The starting design is a 118-residue nanobody (VHH) modelled against a DUF3791 domain-containing protein from Bacteroidales.

Target sequence: MSRTEKSKLDFTVALIAEFASAYKLKQKQAFNYLNRFKGIQFLHKHYEVLHTQSFEDVIESLVMVCRNNGGQLA

Starting nanobody: EVQLVESGGGVVQPGGSLRLSCAASGFAISEKIMAWYRQAAGIERELIASIFRSGITHYVDSVKGRFTISRDNSENTMYLQMNSLRAEDTGLYYCARKDVLPGGNDYWGQGTLVTVSS

The two are predicted to dock like this:
Amino acid sequence: MSRTEKSKLDFTVALIAEFASAYKLKQKQAFNYLNRFKGIQFLHKHYEVLHTQSFEDVIESLVMVCRNNGGQLA
Amino acid sequence: EVQLVESGGGVVQPGGSLRLSCAASGFAISEKIMAWYRQAAGIERELIASIFRSGITHYVDSVKGRFTISRDNSENTMYLQMNSLRAEDTGLYYCARKDVLPGGNDYWGQGTLVTVSS
């Protein structure tokens, strides 16, 4: 695993944990939701911009992306 | 007081273009997630495009490649450029300021009507 791939993974794991905390979900539930509704894909696609943003900003973006892809988390 | 005022709606032929504006007051548009929704008669509002604080944009599949969301932070105004319009794009278009974290509230404009017909 390259240094860049490790950094993206670490960022993704941290975001899953913060998302889970913000919505009072277990981490497995948060991962399954974010993965199903293309949130993980979004994180990886835009890593270069997103990793410079606050976690709060990134979480808000993930919620909207998931909603655009059929997510129902209110 | 937070206000969102949409404008630019109208009647256009299929294949035509239209640009909607959302003038915001009471907050800086660059500091919030902004979105466009549309509502056809008898249907719930649907999210169609978002612009995030970072400037990243996201679209539903049905409008990708045809619609472009943008903002002008110095004018505190968000836009939706709609090209290659189809009859199914007919509806009320709303701009929204989204606060999607728990306990947050959304703010909505009054809507602007877009009619695509021959």

Every structure and every gain or loss in binding here is computed, and none has been checked by experiment. Numbering runs sequentially along each chain, not by an antibody scheme.

The nanobody sits on a mostly helical surface. In CDR2, F52 lies against target F42, S61, M64 and V65, and I56 against target F42, H46, V49 and L50. Binder R53 forms salt bridges with target D57 and E60, while binder H58 hydrogen-bonds to target N68. I33 in CDR1, L47 in the framework, and K98 and V100 in CDR3 gather around target M64.

## Design 1

Y59V, L101F and P102R make a poorer predicted binder than the start, which remains the current lead. Before the edits, binder Y59 grazes target N68, while in CDR3 L101 rests on target E56, I59 and E60, and P102 on target Y23. The variant has no reliable pose, so the cause is unclear.

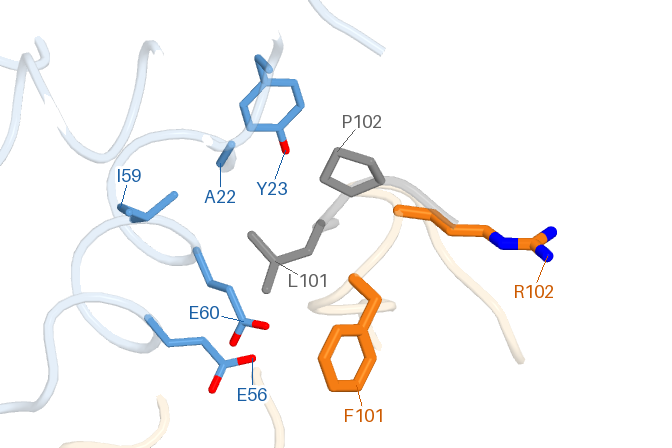
L101F and P102R overlaid on the earlier pose near target Y23, E56, I59 and E60, with old side chains gray, new ones orange and target residues blue. Throughout, dashed lines are the polar contacts of just the one model drawn; only those that persist from model to model count as bonds in the text.

## Design 2

With R53P and I56V in CDR2, the modelled interaction gets weaker. The model cannot place this variant confidently. Proline cannot replace arginine's salt bridges to target D57 and E60, and valine offers less bulk to the patch around target L50, so either edit could contribute.

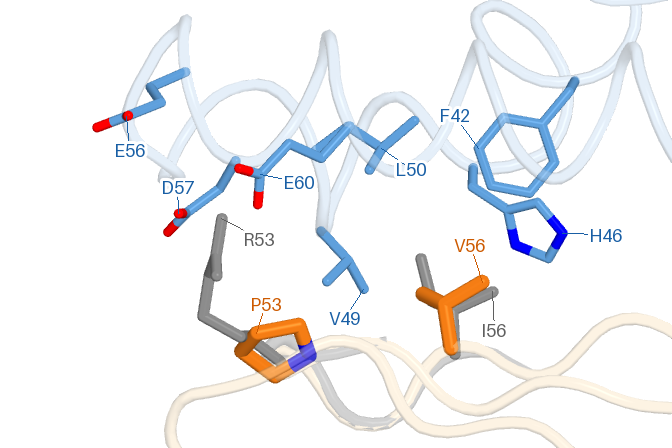
I56V and R53P overlaid on the earlier pose, with target F42, L50, D57 and E60.

## Design 3

F52T and P102A bring a predicted loss. No dependable pose emerges, but threonine is probably too small to cover the surface that the F52 ring occupies on target F42, M64 and V65. Replacing the proline beside target Y23 may also matter.

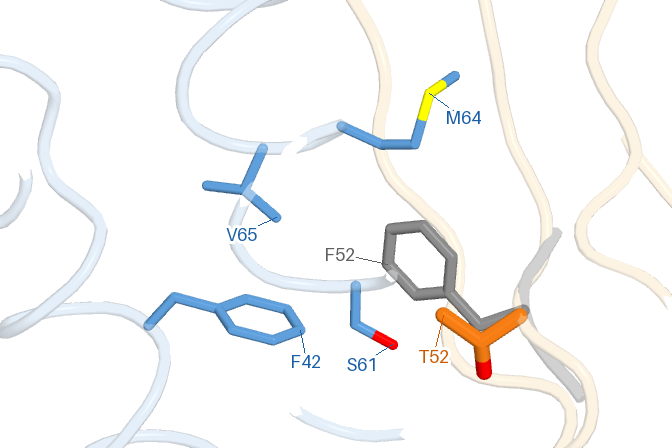
F52T overlaid on the earlier pose, with target F42, S61, M64 and V65.

## Design 4

The design with I56H and Y59K is less likely to bind, by the model. Its placement is uncertain. Histidine would bring a polar ring to the largely hydrophobic patch of target F42, H46, V49 and L50, a plausible cost that cannot be separated from the new lysine's effect.

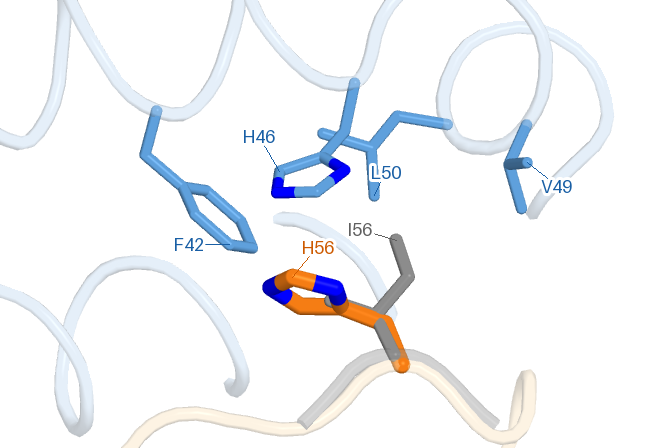
I56H overlaid on the earlier pose, facing target F42, H46, V49 and L50.

## Design 5

A28T, H58E and N105Y give a large predicted gain, and all three carry forward in the new current lead. In CDR2, H58 touched target V65 and N68. E58 instead lies against target F42, forms a salt bridge with K45 and hydrogen-bonds to H46. A carboxylate suits this spot, where a positive charge and a hydrogen-bond donor sit side by side.

Elsewhere, the backbone hydrogen bond of binder V100 moves from target Y23 to R67, binder K98 is no longer near that arginine's like charge, and binder L101 leaves target E56. Binder positions 28 and 105 make no steady contact before or after, so H58E is the likeliest contributor, though it is not tested alone.

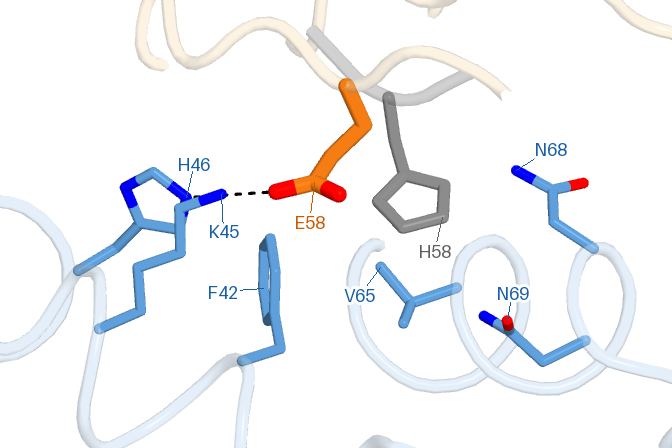
H58E with target F42, K45, H46, V65 and N68.

## Design 6

I33L and F52K produce a much poorer predicted binder than the current lead. The new contacts cannot be read with confidence. Lysine would put a charge where the phenyl ring meets hydrophobic target F42, M64 and V65, and leucine changes the shape presented to target E60 and M64.

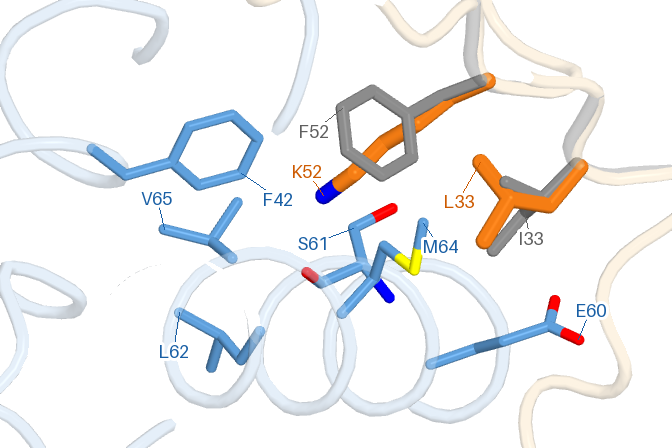
F52K and I33L overlaid on the earlier pose, with target F42, E60, M64 and V65.

## Design 7

After K98M and V100R in CDR3, the modelled interaction is far weaker. Binder M98 still touches target M64. V100, however, lay against target E60, V63 and M64 with a backbone hydrogen bond to R67, and R100 holds no steady contact. Arginine seems a poor fit for this compact site. A new salt bridge from binder D106 to target R67 does not make up the difference.

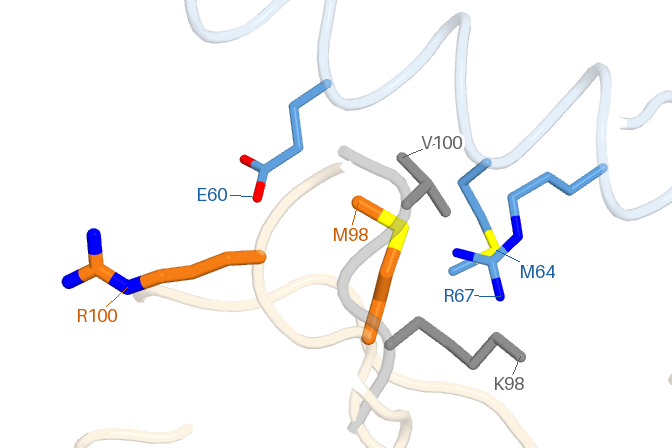
V100R and K98M near target E60, M64 and R67, with the old binder overlaid on the new pose.

## Design 8

I33A, I56V and K98Q amount to a predicted loss. Binder A33 gives up target E60 and only brushes M64, binder V56 no longer reaches target L50, and binder Q98 stays on target M64. Target R67 gains a salt bridge with binder D106 but loses its hydrogen bond to binder V100. Thinner packing from the shortened side chains is a reasonable explanation.

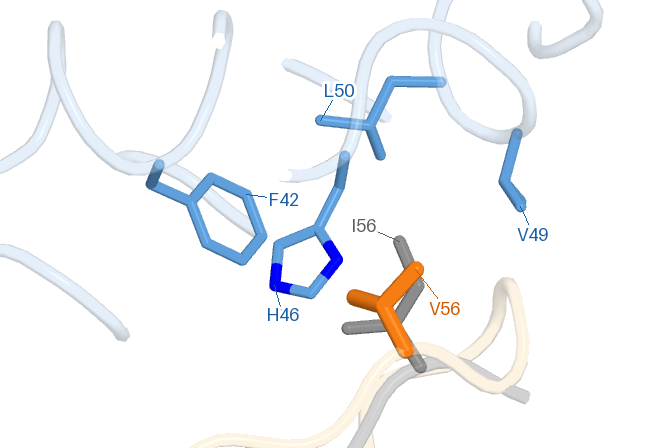
I56V beside target F42, H46, V49 and L50.

## Design 9

A35F and F52N leave the nanobody much less likely to bind, by the model. Binder N52 hydrogen-bonds to target S61 and keeps M64, but loses F42 and V65. The pose shifts, and CDR2 also lets go of target V49 and Q53. The new CDR1 ring, F35, only skims target M64 and apparently cannot stand in for the one removed.

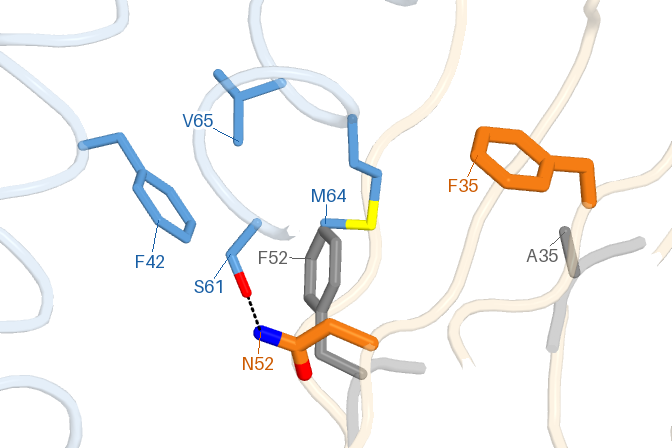
F52N and A35F with target F42, S61, M64 and V65.

## Design 10

R53Y, I56W and E58D cause a large predicted loss. With no trustworthy pose, each edit is suspect. Tyrosine lacks the charge that paired with target D57 and E60, tryptophan may crowd the patch around target V49, and the shorter aspartate may not reach target K45 and H46.

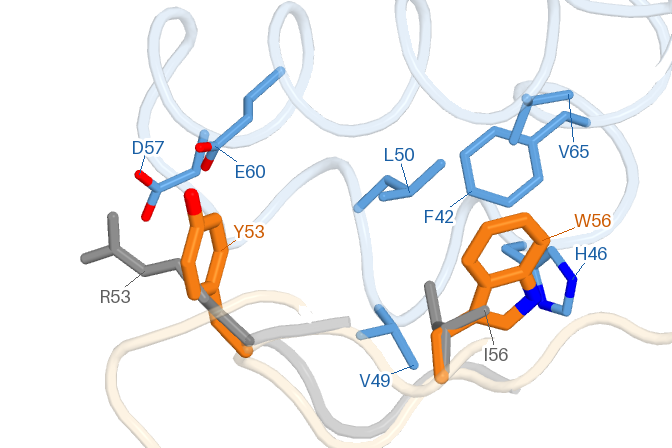
I56W and R53Y overlaid on the earlier pose, with target F42, V49, D57 and E60.

## Design 11

Combining I56V, E58L and V100L makes the modelled interaction much weaker. The binding geometry is unresolved, but leucine at binder position 58 can form neither the salt bridge to target K45 nor the side-chain hydrogen bond to H46. The other edits stay hydrophobic while changing size, which may disturb the fit.

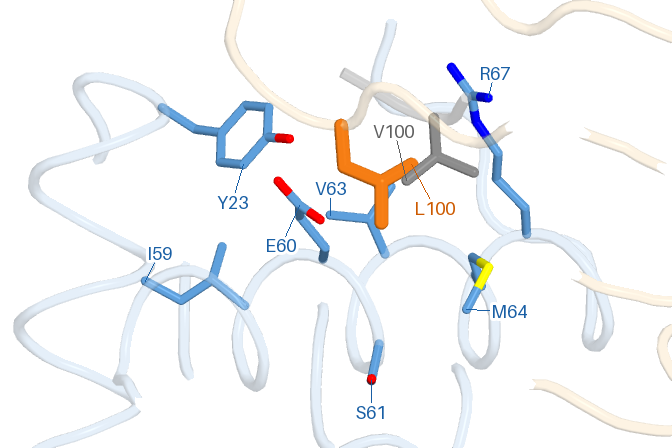
V100L among target Y23, E60, V63, M64 and R67.

## Design 12

I33R with S54N is a far poorer predicted binder. In the current lead, binder I33 meets target E60 and M64, and binder S54 meets target Q53. Arginine might seem a good partner for that glutamate, but the model finds no convincing pose to support the pairing. Lost hydrophobic packing is one possible reason.

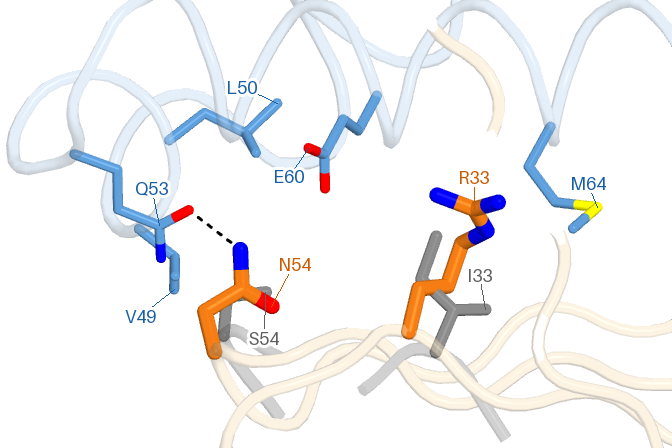
I33R and S54N with target Q53, E60 and M64.

## Design 13

F52Y, S54I and K98N leave predicted binding essentially unchanged, and they are not carried forward. Binder Y52 keeps target F42, S61 and M64 but loses V65. Binder I54 adds target V49 alongside Q53, and binder N98 stays on target M64. Target R67 trades its hydrogen bond with binder V100 for a salt bridge with binder D106. Retaining an aromatic ring probably preserves the central packing, though gains and losses may also cancel.

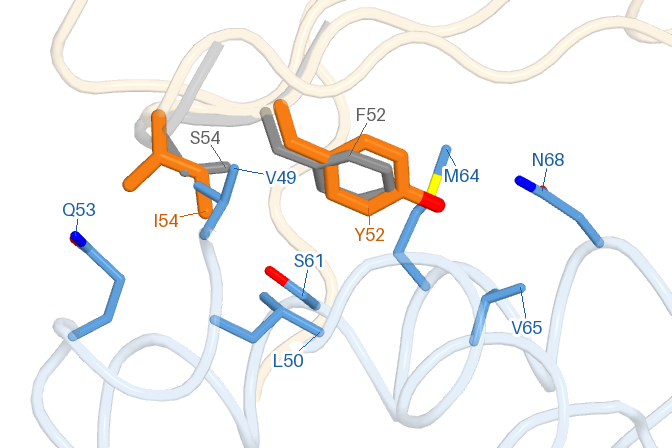
F52Y and S54I with target V49, Q53, S61, M64 and V65.

## Design 14

R53K and P102K make a better predicted binder, which becomes the current lead. Binder K53 forms salt bridges with target D57 and E60 just as arginine did, so this acidic pair still has a positive partner. In CDR3, position 102 has no steady contact as either proline or lysine. The contacts do not explain the gain, and neither edit can be credited alone.

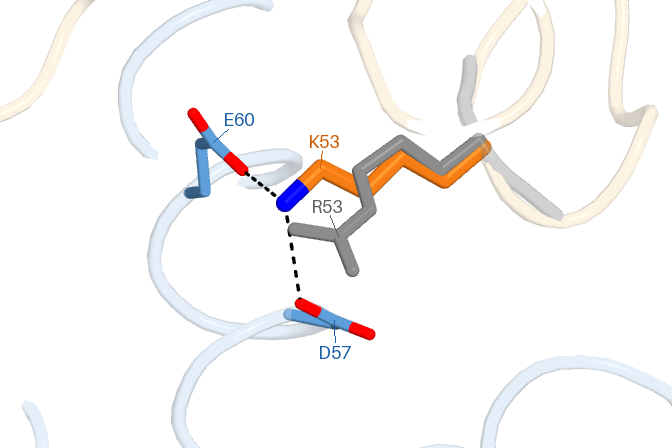
R53K facing target D57 and E60.

## Design 15

I33A, K53P and V100L result in a large predicted loss against the new current lead. Binder P53 has no salt bridges and only grazes target D57 and S61, while binder A33 makes faint contact with target E60 and M64. Binder L100 keeps target V63 and M64 but leaves E60, and its backbone hydrogen bond switches from target R67 to Y23. Every edit loosens contact with target E60, which may contribute.

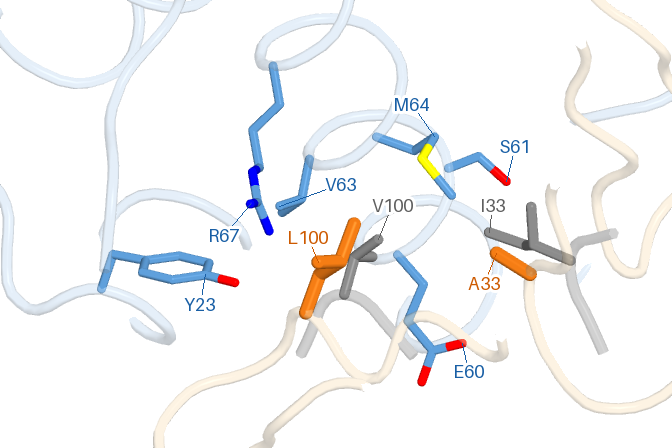
V100L and I33A with target Y23, E60, V63, M64 and R67.

## Design 16

With F52I, I56L and E58Y, the design is far less likely to bind, by the model. All the replaced residues touch target F42 in the current lead, and the variant has no well-defined pose. Hydrophobic character alone may not be enough here, since the edits reshape the packing and remove the charge facing target K45.

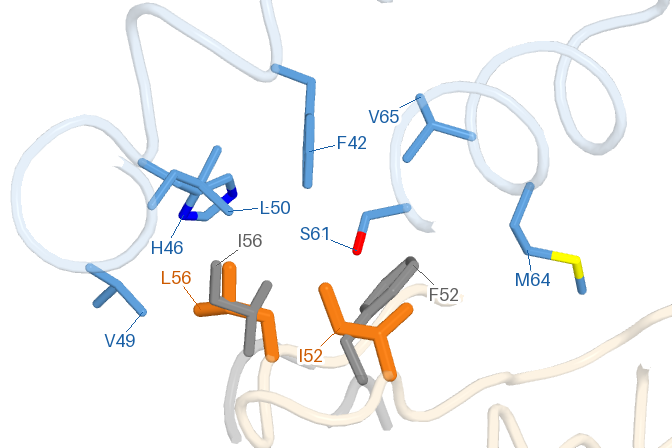
I56L and F52I with target F42, H46, L50, M64 and V65.

## Design 17

I33A and K53T sharply weaken the modelled interaction. Binder A33 holds on to target M64 but not E60, and binder T53 makes no steady contact. Losing the salt bridges to target D57 and E60 is a likely cost, even though binder D99 no longer sits near the like charge of target E60. The alanine's share is unknown.

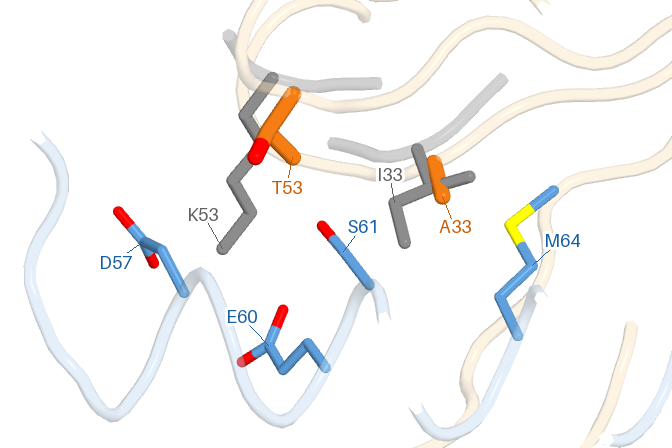
I33A and K53T with target D57, E60, S61 and M64.

## Design 18

F52S, E58W and L101R yield a much poorer predicted binder. It cannot be placed reliably. The edits remove both the ring on target F42 and M64 and the acid paired with target K45. Any attraction between the new arginine and target E60 appears insufficient to compensate.

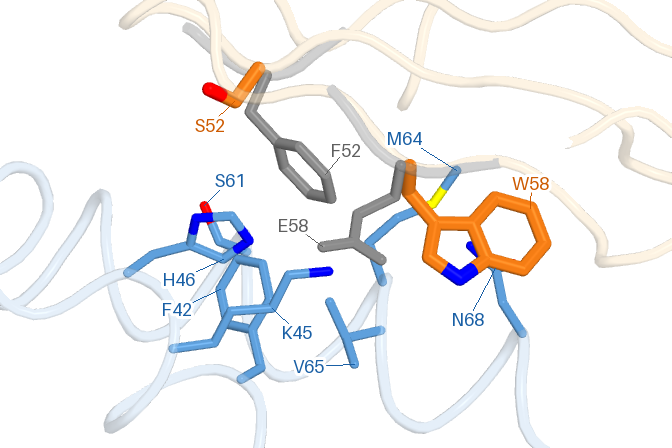
E58W and F52S overlaid on the earlier pose, with target F42, K45, H46 and M64.

## Design 19

A35Y, S50K and S54D lead to a large predicted loss. In the current lead, binder A35 and S50 lightly touch target M64, and binder S54 rests on target Q53. Larger residues at 35 and 50 may crowd the interface, and aspartate adds negative charge to a loop facing target acids. Without a dependable pose, both ideas are tentative.

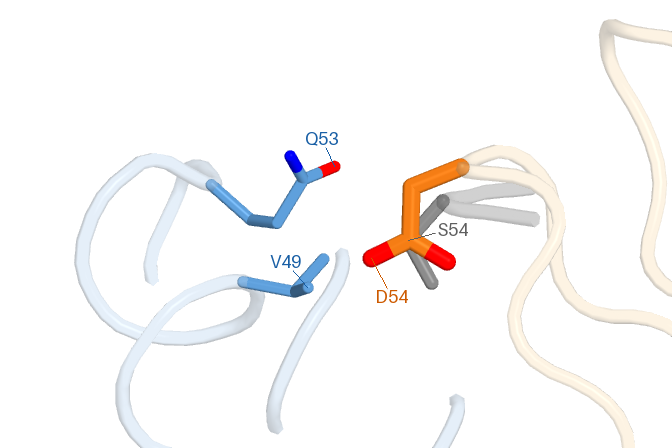
S54D overlaid on the earlier pose, near target V49 and Q53.

## The final design

Design 14 is the best overall and a far better predicted binder than the start, with a confidently modelled interface. It carries A28T, R53K, H58E, P102K and N105Y.

Final nanobody: EVQLVESGGGVVQPGGSLRLSCAASGFTISEKIMAWYRQAAGIERELIASIFKSGITEYVDSVKGRFTISRDNSENTMYLQMNSLRAEDTGLYYCARKDVLKGGYDYWGQGTLVTVSS

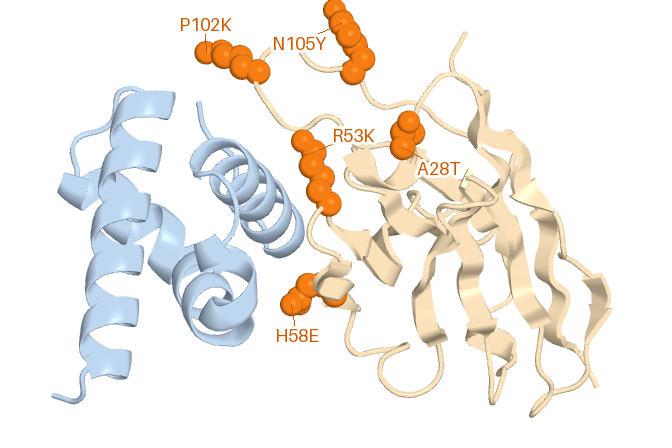
The whole final complex, with the target pale blue, the binder pale orange and side chains that differ from the start as orange spheres.

The predictions favor a hydrophobic centre flanked by matched charges, although the edits came in groups and each position's role is inferred. At the centre, they favor an aromatic ring at binder position 52 against target F42 and M64: phenylalanine, with tyrosine apparently tolerated. Isoleucine suits binder position 56, where it reaches target V49 and L50. Binder I33 and V100 supply branched packing on target E60 and M64.

On the flanks, the model favors lysine or arginine at binder position 53 for target D57 and E60, and glutamate at binder position 58 for target K45 and H46. Binder positions 54 and 98 appear to allow some variation. The predictions argue against removing either flanking charge, putting small or charged residues at binder position 52, trimming the isoleucines at 33 and 56, or adding bulk at 35 and 100.